Side-chain swaps in a minibinder against chemotaxis protein CheW

This site on CheW, a bacterial chemotaxis protein, mixes nonpolar valine, isoleucine and proline side chains with charged residues and exposed backbone, spread mostly over strands and loops. A binder must fit this uneven surface while offsetting the cost of stripping water from any polar groups it covers. All structures and binding outcomes described here were computed, and none was measured.

Target sequence: MADVQVNDFDTKQFIVFSLGDERFGIDSLKITTIDRMKTITRVPKTPSYIKGVINLRGDIIPVMDLRDRFNLPAVEETEETRIIILKLEEVSIGVIVDQVQQTIQLSGEDIENTTSLINSAAAEYIFGIGKVGGEIVTLINFEKLVKL

Starting binder, 67 residues: NRRRRRRIINRRIRQALRILQEFEDRPDLDEADRRRYDDKVVELFRLFREAGFGIFFPYFFDYLERQ

Computed backbone of the complex, before any changes:
Amino acid sequence: MADVQVNDFDTKQFIVFSLGDERFGIDSLKITTIDRMKTITRVPKTPSYIKGVINLRGDIIPVMDLRDRFNLPAVEETEETRIIILKLEEVSIGVIVDQVQQTIQLSGEDIENTTSLINSAAAEYIFGIGKVGGEIVTLINFEKLVKL
Amino acid sequence: NRRRRRRIINRRIRQALRILQEFEDRPDLDEADRRRYDDKVVELFRLFREAGFGIFFPYFFDYLERQ
């Protein structure tokens, strides 16, 4: 009883990134760093969305192209292209995004459940839908995404 | 310990990737070289599984086990 209300006003911090016109969010606690593009070493016999690996200070980090993973058209790398390095439960992974934008704070009340709003294969890895300044941000659960 | 094991696995992955790159830099591979390449790819993916990367390649490992 004493701790029932302590976490009700807690918010989660999300970093917003874009793929084209679409805005996505990821729990900032999962992020190790956000880097500029690096030379990626190809790995044979992988799905197309696994671009290869990078060597980050001796650590081998697999890199995923999120546009390819989400079946979006490919685009040319720009000065705004980033690799977000994520620390997941079993592995660290880099994900290529078009741009990293801002940090937002969302409470459970700011996030809508996706089961009633999204009827697609994507529903299994979407944490929820957040709203920021009238814009919609799709919140991704990367732990679930990598398991698919 | 877990950190030491990870450093060893990462070193072996880097070595395997270097070897695979050397094969890919050569335009003509004979049958023995193609077999060595394939064996090194299998080794790389087993190392990936040990490093926890196996969740990225579930169908490939099933295929390899049947070979």

In the starting model, the binder's first helix lay against target G58, D59 and I60 and reached to P44, while its second helix covered target V43, P44 and K45. The following loop, rich in phenylalanine, met target residues including I50, P62, V91 and V146. Each trial was made from, and compared with, the best design so far, called the parent.

In trial 1, L44Y in the second helix was predicted to be strongly deleterious. The leucine had only grazed target V43 and P44, and the tyrosine variant could not be placed reliably on the target. An aromatic ring may have been too bulky for this position.

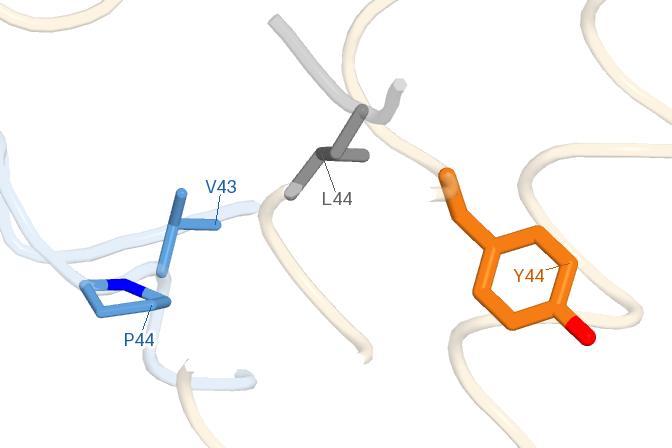
L44Y near target V43 and P44, with the old side chain in gray, the new one in orange and target residues in blue. Here and below, any dashes link polar atoms that lie close in one sampled model; the description keeps to bonds found in a majority of the models.

Trial 2 paired L20V with Y37I and was expected to reduce affinity. Both original side chains, one from each of the first two helices, had rested on target P44. Valine kept that contact, whereas isoleucine made no lasting one. Poorer cover of the proline was a plausible cause, though the swaps were not separated.

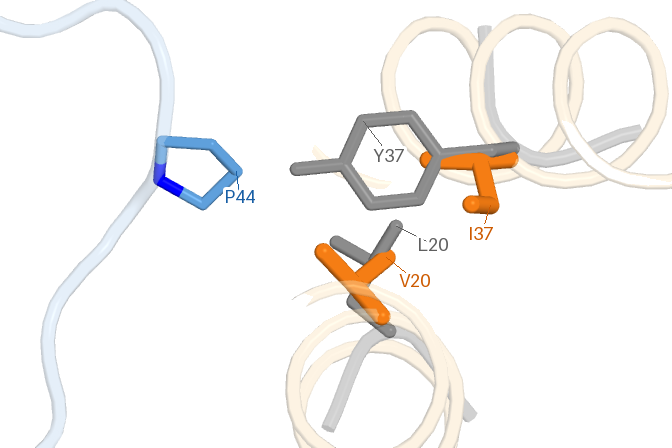
L20V and Y37I with target P44.

In trial 3, L20K was predicted to destabilize the complex severely. Leucine had offered a nonpolar surface to the ring of target P44, and with lysine the model found no dependable binding arrangement. A charged group was probably a poor partner for the proline.

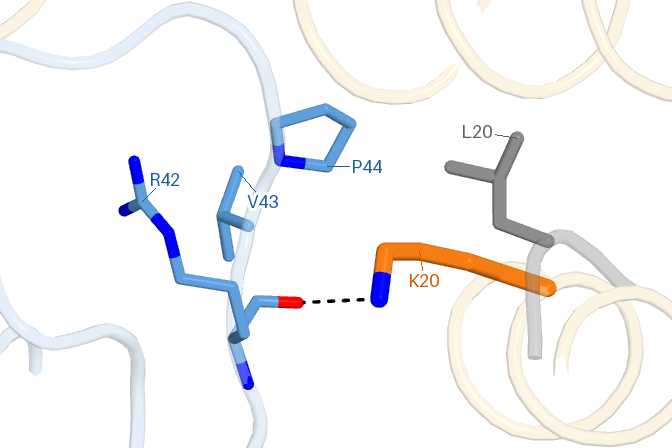
L20K beside target R42, V43 and P44.

Trial 4 combined the loop swaps F53Q and F60V, and the predicted effect was negative. Binder F53 had touched target I60, P62 and V91, of which glutamine retained only P62. Valine gave up the contact of binder F60 with target K45. Either loss of aromatic packing could have contributed.

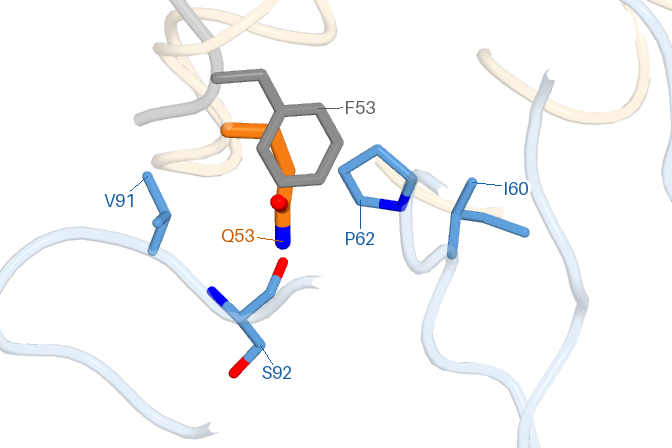
F53Q with target I60, P62, V91 and S92.

In trial 5, L20F was expected to hurt binding. Phenylalanine lay against target P44 as leucine had, so the contacts alone did not explain the result. Shape seemed to matter here as well as nonpolar character.

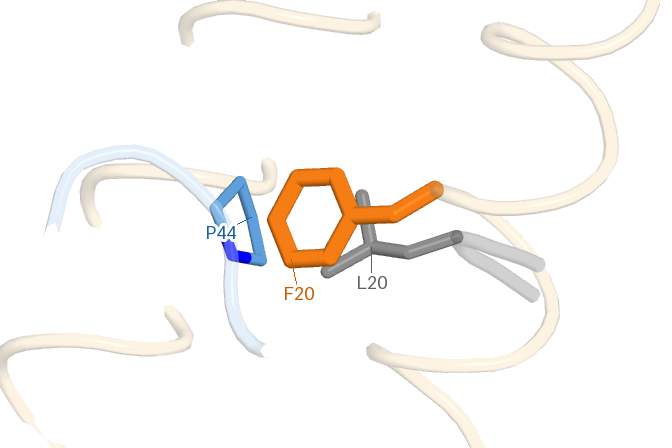
L20F next to target P44.

R6K, in trial 6, was predicted to be neutral and was not kept. This arginine in the first helix had no persistent target partner, and lysine only brushed target D59. The swap conserved the charge at what appeared to be a peripheral position.

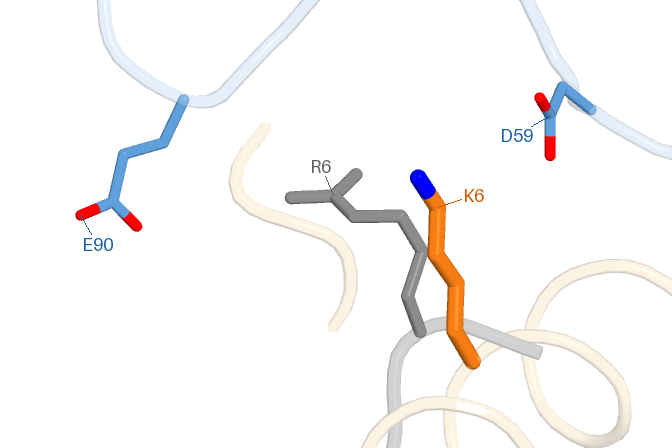
R6K with target D59 and E90.

Trial 7 introduced F53Y and F60D, which together were predicted to be beneficial. Tyrosine preserved the ring's contacts with target I60, P62 and V91 and added a hydrogen bond to the I60 backbone. Aspartate lost the contact with target K45, but binder Y59 now met that lysine, and binder F57 reached target P62. Gaining a hydrogen bond without sacrificing packing was a likely explanation, although neither swap was tested alone. Both were carried into the new parent.

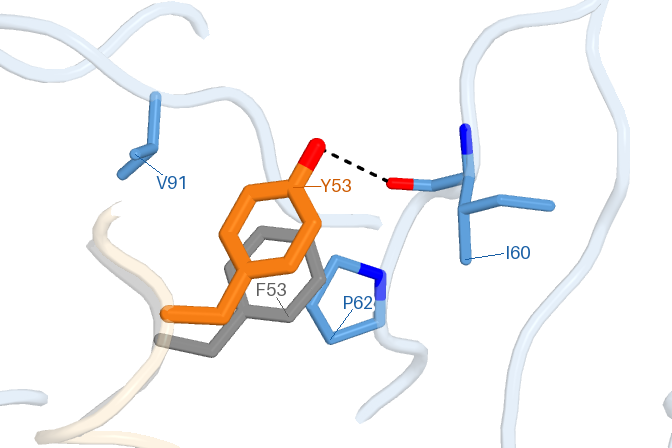
F53Y among target I60, P62 and V91.

In trial 8, R14S with L44W had a strongly negative predicted effect. Binder R14 had hydrogen-bonded to the backbone of target G58 and leaned on I60, while binder L44 made only glancing contact with target V43 and P44. The variant had no reliable docked structure. The lost arginine contacts, the added bulk at position 44 (as with L44Y), or both may have been responsible.

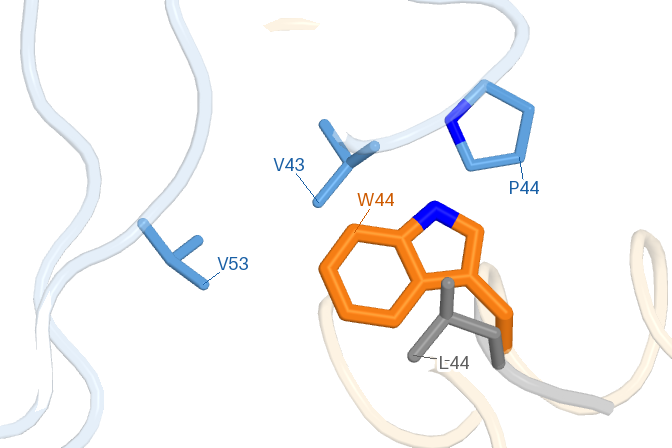
L44W near target V43, P44 and V53.

Trial 9 tested R14W, which was expected to enhance affinity. The hydrogen bond to target G58 disappeared, but tryptophan kept the contact with target I60 and extended across T41, V53, I54 and N55. Binder I55 also gained a contact with target K147. The broad indole ring apparently buried enough surface to outweigh the lost bond, and this variant became the parent.

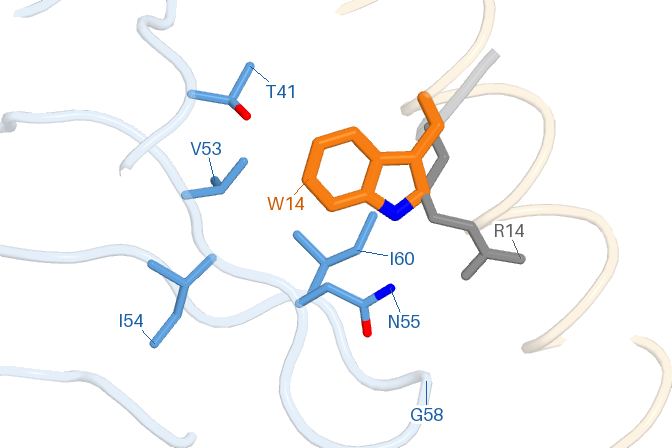
R14W with target T41, V53, I54, N55, G58 and I60.

In trial 10, F56L and Y59K were together predicted to be neutral, leaving the parent unchanged. Binder F56 had contacted target P62, I93 and V146, whereas leucine reached only P62. Lysine did not maintain the tyrosine's contact with target K45, and binder F57 lost touch with target V43. These loop contacts seemed to contribute little, or their loss was offset in some unseen way.

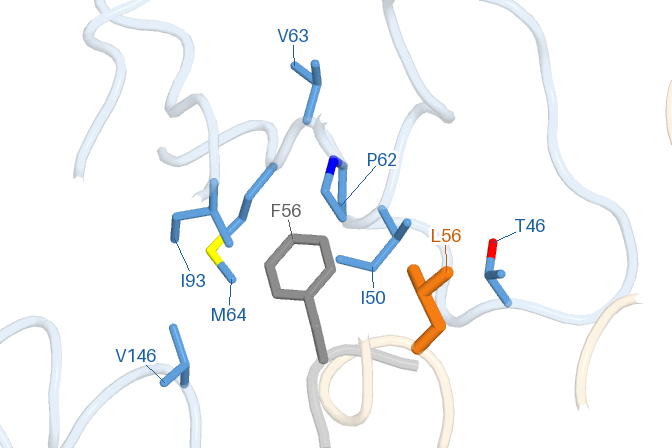
F56L amid target residues including I50, P62, I93 and V146.

F48L, in trial 11, was expected to leave affinity about the same and was not adopted. The phenylalanine, in the second helix, had sat against target V43 and V53, while leucine merely skimmed V43. Close aromatic packing there appeared to be dispensable.

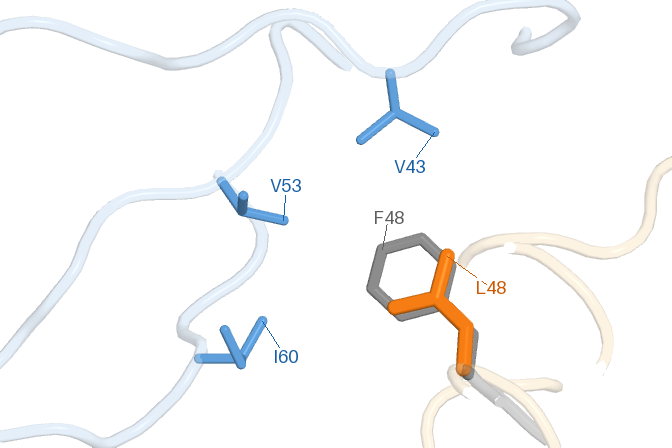
F48L with target V43, V53 and I60.

In trial 12, L20R was predicted to be highly deleterious. Arginine still touched target P44, and binder L44 and F45 gained contacts with the same proline, so lost packing was not an evident cause. As with lysine, the cost of partly burying a charge may have dominated.

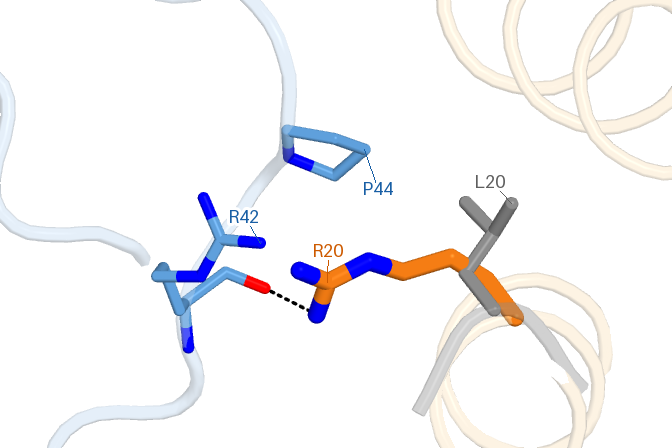
L20R beside target R42 and P44.

Trial 13 joined E24N with Y53D and was expected to reduce affinity sharply. In the parent, binder E24 formed a salt bridge with target R42, and binder Y53 hydrogen-bonded to the target I60 backbone while covering P62 and V91. The variant's position on the target was uncertain. Removing the salt bridge's negative charge and replacing a packed ring with a carboxylate could each have been costly.

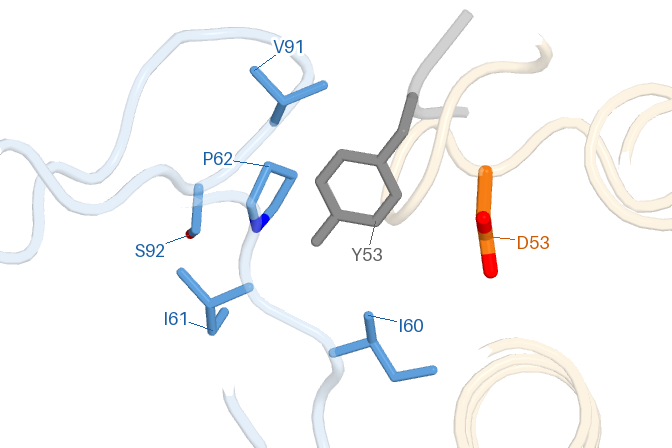
Y53D, with the variant overlaid on the parent's pose, near target I60, P62 and V91.

Trial 14 tested F56L alone, and the predicted effect was neutral. This time leucine retained the phenylalanine's contacts with target P62, I93 and V146, suggesting that either nonpolar side chain could serve this patch. The parent kept F56.

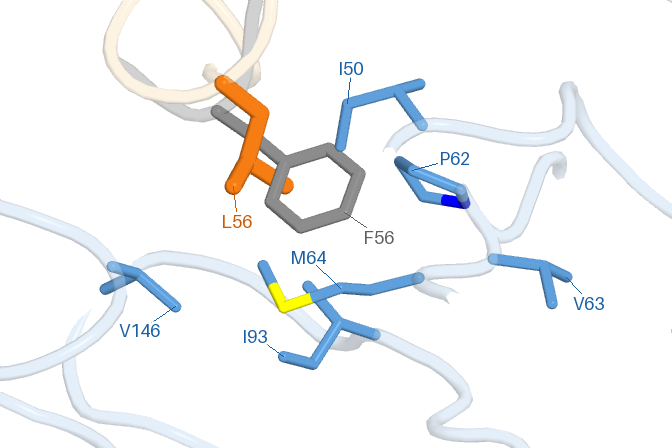
F56L with target I50, P62, V63, M64, I93 and V146.

In trial 15, F48Y was predicted to destabilize the complex greatly. Tyrosine stayed on target V43 but no longer met V53. Binder W14 also lost target V53, and binder I55 lost target K147. Because leucine had been tolerated despite little contact, the likelier problem was the added hydroxyl, which may have crowded a nonpolar space and shifted its neighbours.

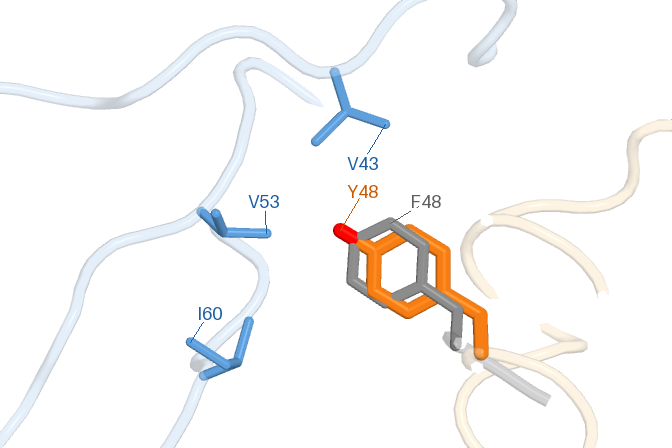
F48Y near target V43, V53 and I60.

In trial 16, F45Y in the second helix was predicted to stabilize the complex. Phenylalanine had lain against target V43 and K45. Tyrosine kept the V43 contact and hydrogen-bonded to the backbone of target P44 and K45. Here, unlike at binder position 48, the hydroxyl apparently had polar partners within reach. The swap was carried forward.

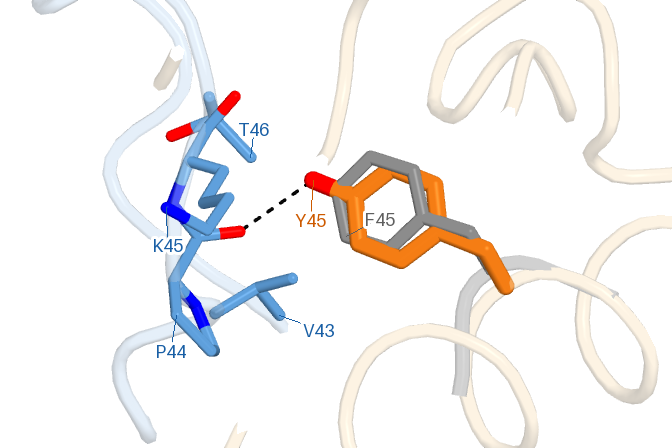
F45Y with target V43, P44, K45 and T46.

Trial 17 combined W14F with F48W and was expected to hurt binding badly. The smaller ring at position 14 kept target N55 and I60 but lost T41, V53 and I54. The larger ring at position 48 kept target V43 and V53 and added P62, while binder F57 lost P62 and binder I55 lost target K147. Reduced coverage at one position and crowding at the other were both possible causes.

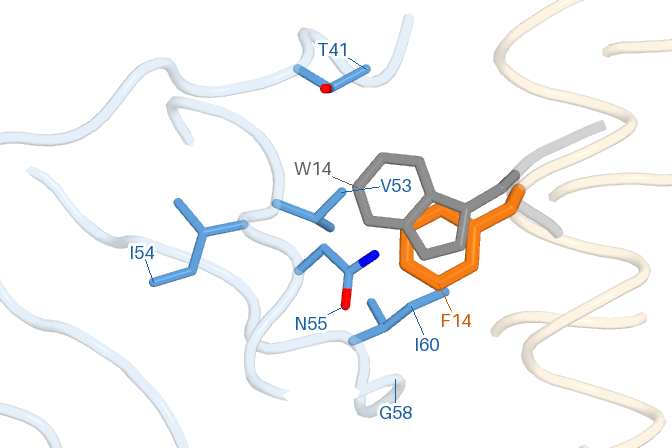
W14F with target T41, V53, I54, N55, G58 and I60.

The best design overall came from trial 16. It carried R14W, F45Y, F53Y and F60D, which together were predicted to be strongly beneficial relative to the start, and its interface was modelled with confidence.

Final binder sequence: NRRRRRRIINRRIWQALRILQEFEDRPDLDEADRRRYDDKVVELYRLFREAGYGIFFPYDFDYLERQ

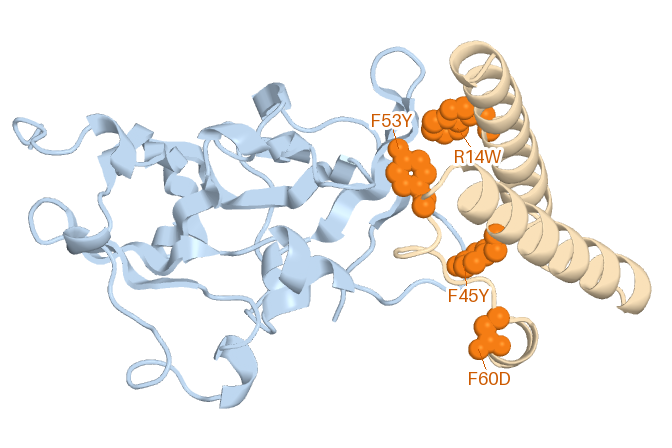
The whole final complex, with the target in pale blue, the binder in pale orange and side chains that differ from the start as orange spheres.

Against this face of CheW, the predictions favored nonpolar coverage reinforced by hydrogen bonds to the target backbone. The preferred binder residues were tryptophan at 14, spanning target T41, V53 to N55 and I60, leucine at 20 against target P44, and tyrosines at 45 and 53, bonding to the backbone of target P44 and K45 and of I60, respectively. The benefit of Y53 was seen only together with F60D. Binder E24 paired with target R42, and binder F57 covered a broad patch around target I50, though neither contribution was isolated. Binder positions 48 and 56 accepted either phenylalanine or leucine. The predictions disfavored a positive charge or phenylalanine at binder position 20 and tyrosine at 44 or 48. On the weaker evidence of paired swaps, they also argued against tryptophan at 44 or 48, smaller side chains at 14 or 37, and nonaromatic polar residues at 53.